# Side-chain swaps in an antibody Fv against UPF0102 protein A2Z21_08125

Target, the bacterial UPF0102 protein A2Z21_08125: MGKSLERGKRGEKQAADFLRGHGYQIIEENYRWRGGEIDLIARDGDFLVFVEVKARSSEAFGLPEEFVNAAKQHKLIRTAQRYLLQHPTELNVRFDVVALSGGTARLHQNAFSLEG

Starting Fv: VH: EVKLHQSGAELVNPGASVKISCKAPGYAFTRYYIEWVKQRPGHGLEWIGEIDPRNGQTNYNEKFKDKATFTADTSSNTAYMQLSSLTSDDSAVYYCAKGSLDYWGQGTTVTVSS VL: DIELTQSPSSMYASLGERVTITCKASQDVLGFLNWFQQKPGKSPKTLIYHADILQDGVPSRFSGSGSGQDYSLIISSLEFEDMGIYYCLQILAVPATFGGGTKLELK

The predicted pose of the binder on its target:
């Protein structure tokens, strides 16, 4: 049954519309490959932005809504690197989180970084 | 842990076709690619290709593009690989694997009589 | 295609010994390199993914390191159950490709 896939798809559409309202240009939705996936890829001014979409009900107890654990961060960063190999750019790269709760969304720009 | 269950061993005639199945848990089936790998003594391991069960998109190793065909059935959570125009070079153990090849099926032995 | 060259092709080691197996890629694989073990007649068992992340259920004596073109699998203290063949695998490119394997035997 595809109910959980449909639910995730609706959340990502909500996030994409929200980002467009904030002046983002959506480049790609649901970038997938064998090594991972990225929910949304967008342009915000001089940034190429990789976006993680989170439902607030999935937040870990005691952690901020924009929190992405280290394992998930590694997967997102590696998948972003894979995307950049295929789509070279001179834009700066950023990782944002969109947190969804019912009909509302919050944007957390630069929610995590390439620590290094 | 992801458990991938493959169909049983096949003994087939040259020129025939065989279809190997790979069943995954429903909660995982559409979230990851299904990868197919061939293993023969003396030839090592060879990646055949992959399918995204969510949308049916495939990527084939050029070496196998005229040999293998992938399909996926989300209602049964099963991926399939069909091998066609079989020759003795196709006798091997075939594995399915999840995603970044982090969980593997038990393998399916295909023996082409000759 | 990205070629992976494993060294050594075979080795003998004693129980408790530190074992290192290397994998060199013909080009940068950006850490998209896995290590797996295969015992005779058995399916592969992934040990390390993304160069240095330990797979669930794998003993902590296994570790991985490396970047770019050069990667290593390390067994800090060899146990009897660690005998088998070890392979590296890159998943960055299409096609994904495998190393030739390293057979590890008890001395």

The site centred on the target's Arg32, Trp33, Arg34, Gly35, Gly36 and Glu37, a stretch running from one strand through a short loop into the next. Helices flanked it, contributing Leu5 and Lys9 as well as Lys75, Arg78, Arg82 and Leu85. The starting Fv met this largely basic surface with acidic and aromatic side chains. VH Asp52 formed a salt bridge with target Arg32, VH Glu35 and Glu50 paired with target Arg34, and VH Tyr33 and VL Phe32 lay against target Trp33.

All structures and changes in binding were computed, not measured. Each step applied one or more swaps to the incumbent, the best design up to that point. Residues are numbered sequentially along each chain, not by an antibody convention.

## The aromatic contacts around target Trp33

Step 1 combined VH Tyr33→Trp with VL Phe32→Leu, and the variant underperformed badly in silico. The VH tyrosine had rested against target Arg32, Trp33 and Arg34 and hydrogen-bonded to the Arg32 backbone, while the VL phenylalanine had touched target Trp33 and Arg78. The variant could not be placed reliably on the target. Enlarging one ring while removing the other may have spoiled the fit, but neither swap could be blamed alone, and neither was kept.

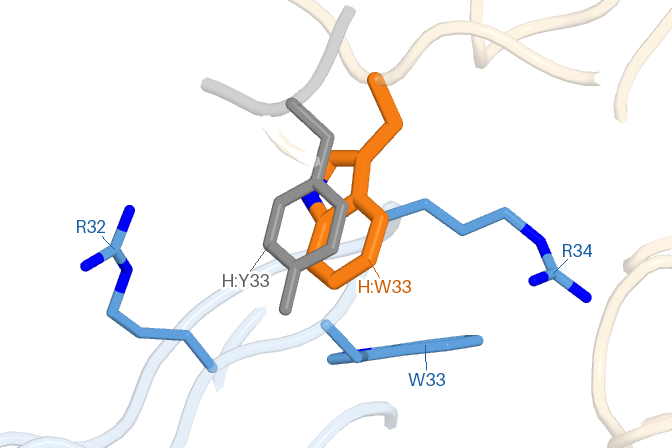
VH Tyr33→Trp, with the old side chain in gray, the new one in orange, and target Arg32, Trp33 and Arg34 in blue. The close-ups each come from a single predicted structure, whose polar contacts are dashed; the description keeps to bonds found in a majority of the models.

Step 2 paired VH Tyr32→Ala with VL Phe32→Pro and was far inferior by the score. VH Tyr32 had only grazed target Arg32, whereas VL Phe32 had supplied a broad packing surface. Proline lacks that surface and also constrains the backbone, which made it a plausible cause, although the pair did not isolate it. No dependable binding mode emerged, and the starting Fv remained the incumbent.

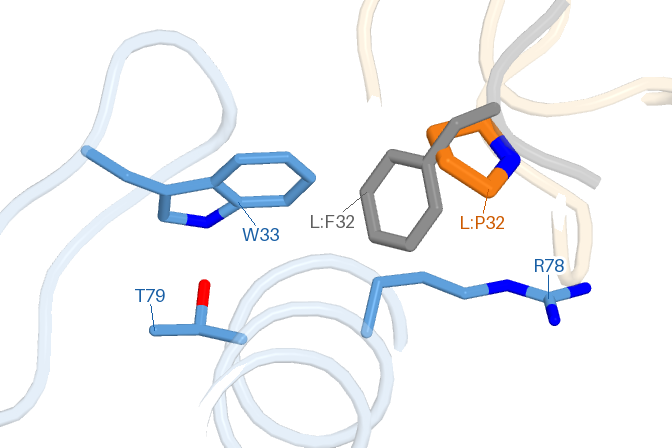
VL Phe32→Pro beside target Trp33, Arg78 and Thr79.

## The charges facing target Arg32 and Arg34

In step 3, VH Arg54→Met and VL Leu92→Asp were together expected to hurt. VH Arg54 had packed against target Leu5 and Arg32, close to the latter's like charge. VL Leu92 had touched target Leu85, and its backbone had hydrogen-bonded to target Arg82. Removing a positive charge and adding a negative one might seem to suit a basic site, yet the variant's placement was uncertain and it was dropped. The cost of putting a carboxylate in a nonpolar contact may have outweighed any electrostatic gain.

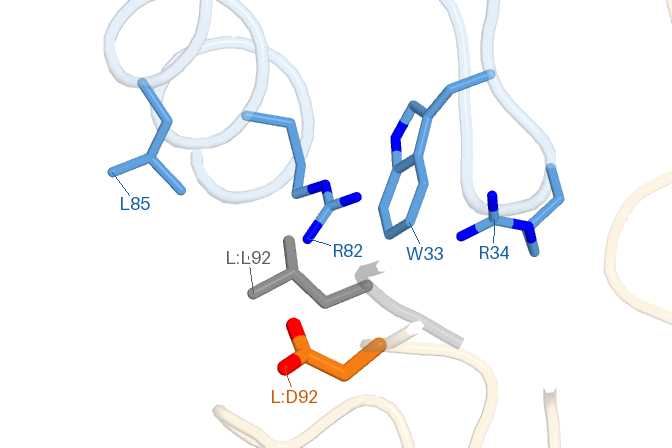
VL Leu92→Asp with target Trp33, Arg34, Arg82 and Leu85.

Step 4, VH Glu50→Asp alone, underperformed by a wide margin in silico and was rejected. The glutamate had lain against target Arg34 and formed a salt bridge with it, and the aspartate variant yielded no trustworthy complex. Aspartate has the same charge but is one methylene shorter, so this position probably depended on reach as well as charge.

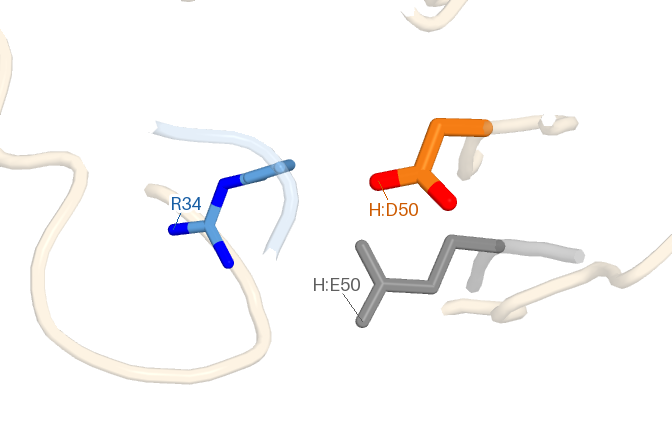
VH Glu50→Asp next to target Arg34.

## The VH loops over the central strands

Step 5 tried VH Tyr33→Phe, which was about level with the incumbent by the score and was not adopted. Phenylalanine preserved the packing against target Arg32, Trp33 and Arg34 but, lacking a hydroxyl, lost the hydrogen bond to the Arg32 backbone. That bond apparently contributed little.

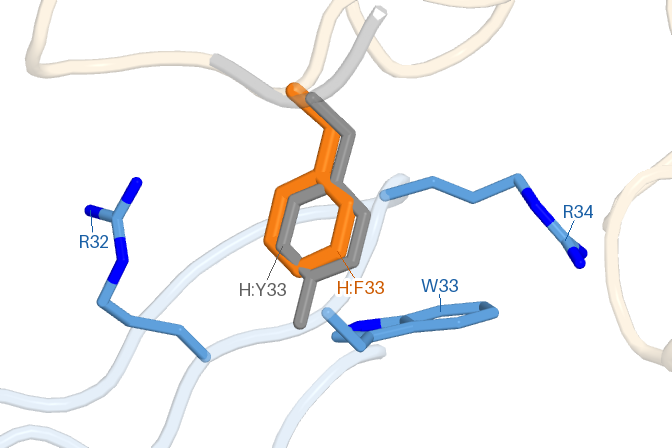
VH Tyr33→Phe against target Arg32, Trp33 and Arg34.

VH Arg31→Ala, in step 6, was expected neither to help nor to hurt. The arginine had merely brushed target Arg32, and alanine made no lasting contact. The long, charged side chain thus seemed dispensable, but trimming it brought no gain, and the incumbent stood.

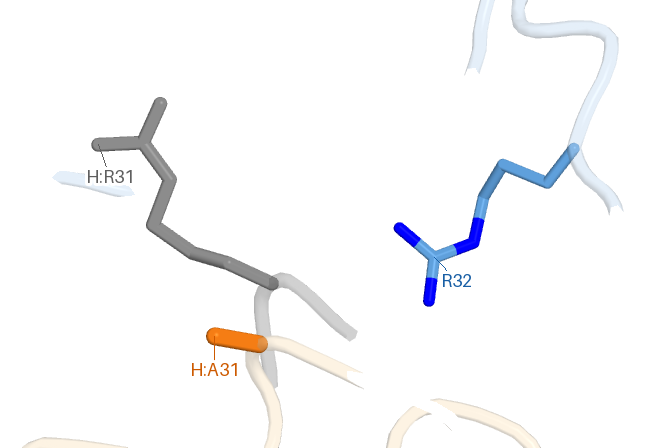
VH Arg31→Ala near target Arg32.

Step 7 introduced VH Gly99→Thr in CDR-H3 and proved much inferior by the score. Glycine had made only glancing contact with target Arg34, and the threonine variant found no convincing position on the target. The contacts did not explain so large a loss, although a β-branched residue may have disturbed the loop's conformation. The swap was discarded.

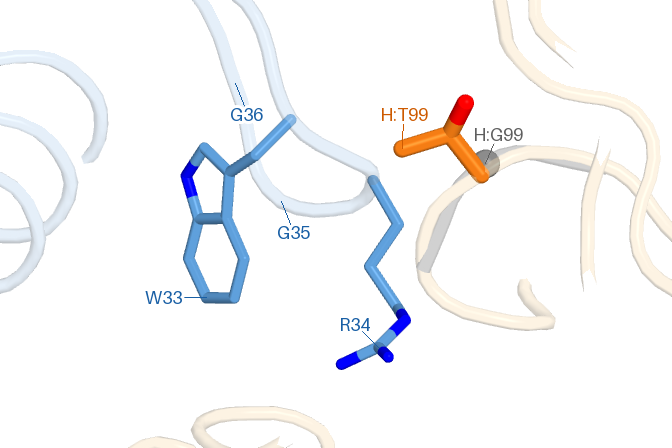
VH Gly99→Thr, laid onto the earlier design's pose, with target Trp33, Arg34, Gly35 and Gly36.

Step 8 joined VH Arg31→Tyr to VH Gly99→Trp, and the pair outperformed the incumbent in silico. VH Tyr31 packed against target Leu5, where arginine had only brushed target Arg32. VH Trp99, like the glycine before it, scarcely reached target Arg34. The Fv also shifted, bringing VH Tyr32 against target Glu37, VL Phe32 against target Arg82 and VL Tyr49 against target Lys75. In exchange, VH Glu35 lost its packing and salt bridge with target Arg34, and VH Arg54 left target Leu5.

The new packing presumably repaid those losses, although the credit could not be divided between the swaps. Tryptophan's accommodation also argued against size alone as the trouble with threonine. Both swaps were carried forward.

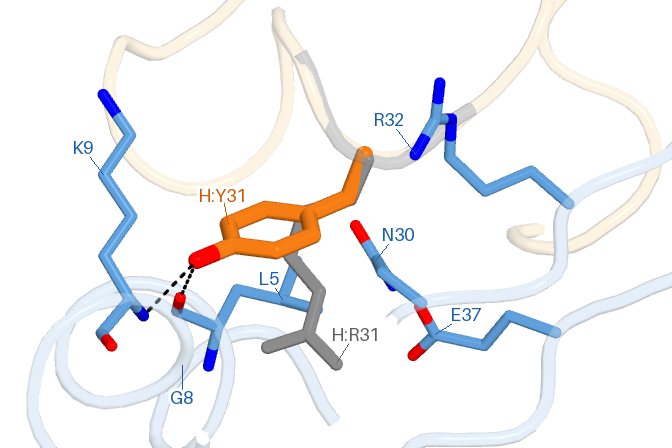
VH Arg31→Tyr, with the old binder laid onto the new pose, among target Leu5, Gly8, Lys9, Asn30, Arg32 and Glu37.

Step 9, VH Tyr33→Leu, was superior by the score and gave the next incumbent. In the shifted complex, the tyrosine had packed against target Arg32 and Trp33 without its earlier hydrogen bond, and leucine touched the same residues. The contacts therefore did not account for the gain, though a smaller nonpolar side chain may have fitted the space more comfortably.

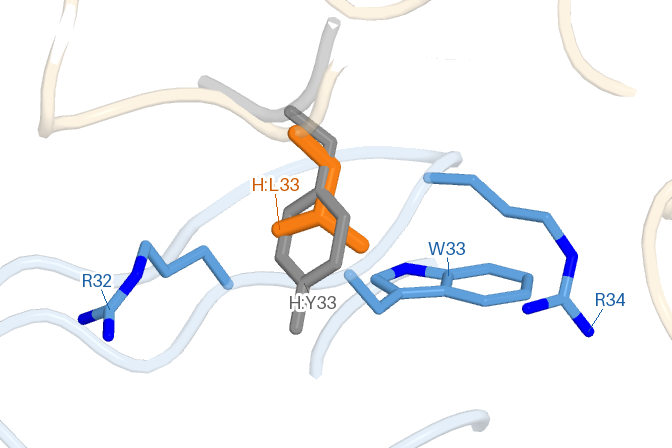
VH Tyr33→Leu beside target Arg32, Trp33 and Arg34.

In step 10, VH Glu50→Leu was expected to hurt severely. The glutamate had kept its packing and salt bridge with target Arg34 through the shift, and with leucine the complex could not be modelled with confidence. Together with the aspartate result, this suggested a need for a carboxylate held at glutamate's length. VH Glu50 stayed.

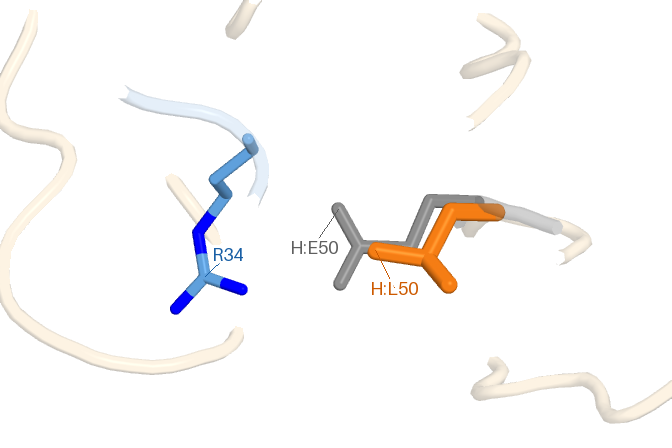
VH Glu50→Leu, superposed on the earlier design's pose, with target Arg34.

Step 11 made the swaps VH Tyr31→Trp and VH Tyr32→Asp, which underperformed in silico and were set aside. In the incumbent, VH Tyr31 had lain against target Lys9 and Asn30, and VH Tyr32 against target Glu37. The tryptophan instead packed against target Lys3 and Glu37 and hydrogen-bonded to the latter, while its backbone and that of VH Thr30 bonded to target Arg32. The aspartate hardly reached target Arg32, and the backbone of VL His50 lost its bond to target Arg78. The new hydrogen bonds apparently did not compensate for what was displaced, but either swap could have been responsible.

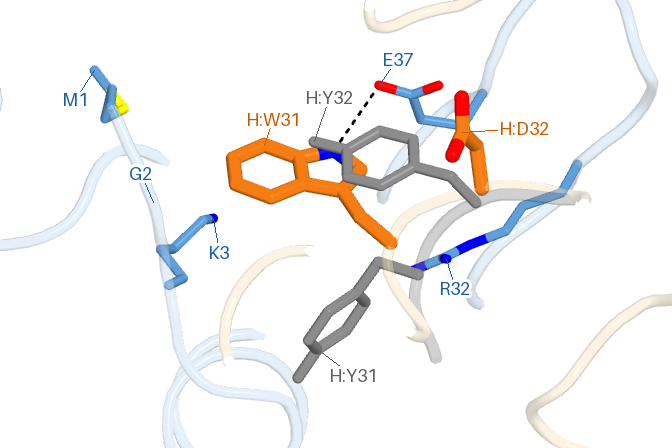
VH Tyr31→Trp and Tyr32→Asp, with the old binder laid onto the new pose, near target Met1, Gly2, Lys3, Arg32 and Glu37.

## The VL framework beside target Gly35

Step 12, the framework swap VL Tyr49→Met, was expected to help and entered the incumbent. The tyrosine had packed against target Gly35 and Lys75 and hydrogen-bonded to the Gly35 backbone, whereas methionine only skimmed those residues. Elsewhere, VH Ser100 gained a hydrogen bond to target Glu37, and the VL His50 backbone lost its bond to target Arg78. Because direct contact decreased, the benefit was probably indirect, perhaps from a flexible side chain letting neighbouring loops settle.

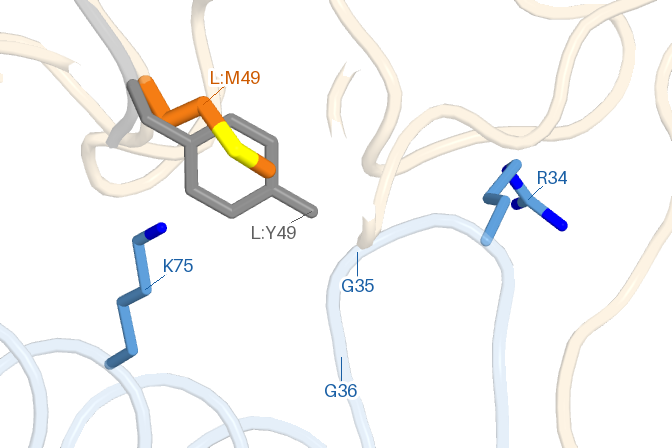
VL Tyr49→Met with target Arg34, Gly35, Gly36 and Lys75.

## The edge and centre of CDR-H1

Step 13 tested VH Gly26→Ser, which performed much like the incumbent in silico. Glycine had made no persistent contact, and serine added a hydrogen bond to target Glu6. A bond at the rim of an interface competes with water, which may be why it earned so little. Glycine was retained.

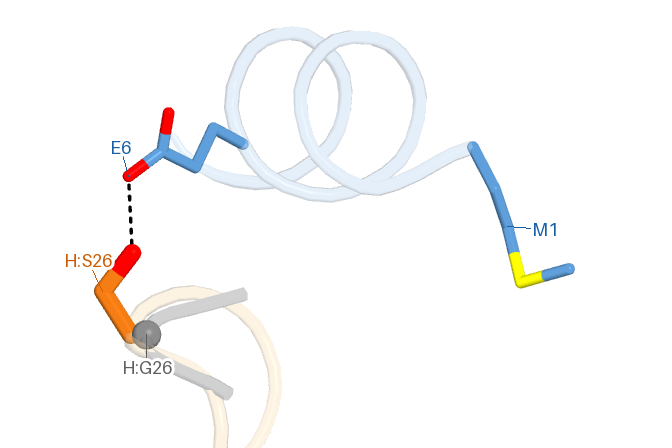
VH Gly26→Ser near target Met1 and Glu6.

With VH Leu33→Lys, step 14 was inferior by the score, and leucine was kept. Both side chains packed against target Arg32 and Trp33, so the difference probably lay in their chemistry. Lysine brought a positive charge close to the target's arginines, at a position where uncharged tyrosine, phenylalanine and leucine had all been accommodated.

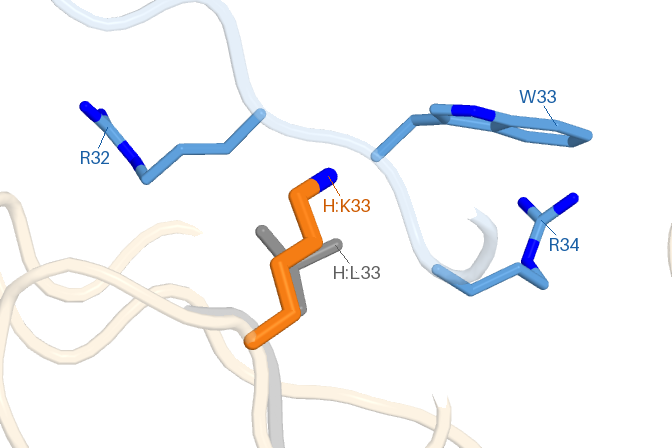
VH Leu33→Lys against target Arg32, Trp33 and Arg34.

Step 15, VH Tyr32→Leu, was expected to make little difference and left the incumbent in place. The tyrosine had rested on target Glu37, whereas leucine had no stable partner. VH Arg54 also lost its packing against target Asn30, and the VL Leu92 backbone its bond to target Arg34. The level outcome suggested that these contacts were individually minor or offset in some unseen way.

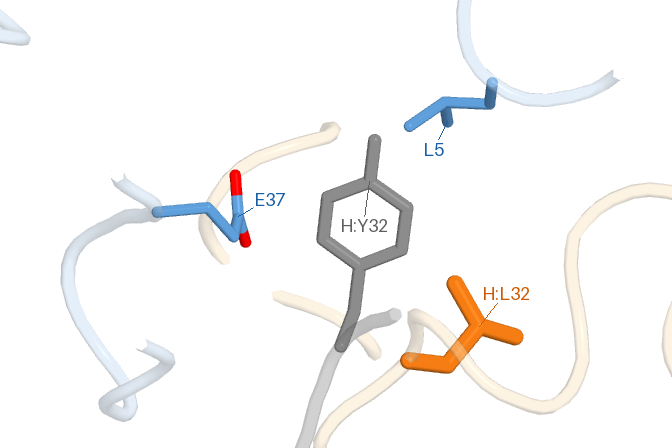
VH Tyr32→Leu with target Leu5 and Glu37.

## The interface as a whole

The best design was the one from step 12, carrying VH Arg31→Tyr, VH Tyr33→Leu, VH Gly99→Trp and VL Tyr49→Met. It far outperformed the starting Fv in silico, and its interface was predicted with confidence.

Final Fv: VH: EVKLHQSGAELVNPGASVKISCKAPGYAFTYYLIEWVKQRPGHGLEWIGEIDPRNGQTNYNEKFKDKATFTADTSSNTAYMQLSSLTSDDSAVYYCAKWSLDYWGQGTTVTVSS VL: DIELTQSPSSMYASLGERVTITCKASQDVLGFLNWFQQKPGKSPKTLIMHADILQDGVPSRFSGSGSGQDYSLIISSLEFEDMGIYYCLQILAVPATFGGGTKLELK

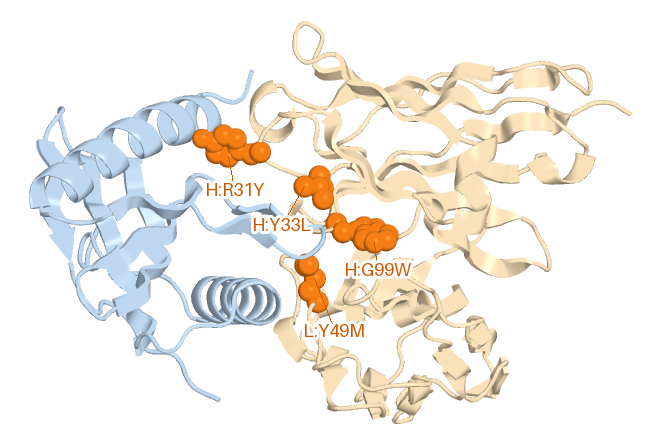
The whole final complex, with the target in pale blue, the Fv in pale orange and the side chains that differ from the start as orange spheres.

The predictions favored acidic partners for the target's central arginines: VH Asp52 for Arg32 and, most clearly, a glutamate at VH 50 for Arg34. The backbones of VL Ile91 and Leu92 also held target Arg34, and VH Trp99 packed against it. Around target Trp33, the favored surface was nonpolar, with leucine at VH 33 and the retained ring of VL Phe32, which extended to target Arg78 and Arg82. VH Tyr31, which was beneficial in combination with VH Trp99, covered target Leu5, Lys9 and Asn30. Methionine was preferred to tyrosine at VL 49, while serine at VH 26 and leucine at VH 32 made little difference.

The predictions argued against shortening or neutralizing VH Glu50, placing a positive charge at VH 33, or putting threonine at VH 99. Replacing VL Phe32 also looked unfavorable, as did aspartate at VL 92 or VH 32, though these were tested only alongside other swaps. Overall, the models favored precisely placed carboxylates surrounded by well-fitted nonpolar side chains over extra negative charge or extra hydrogen bonds.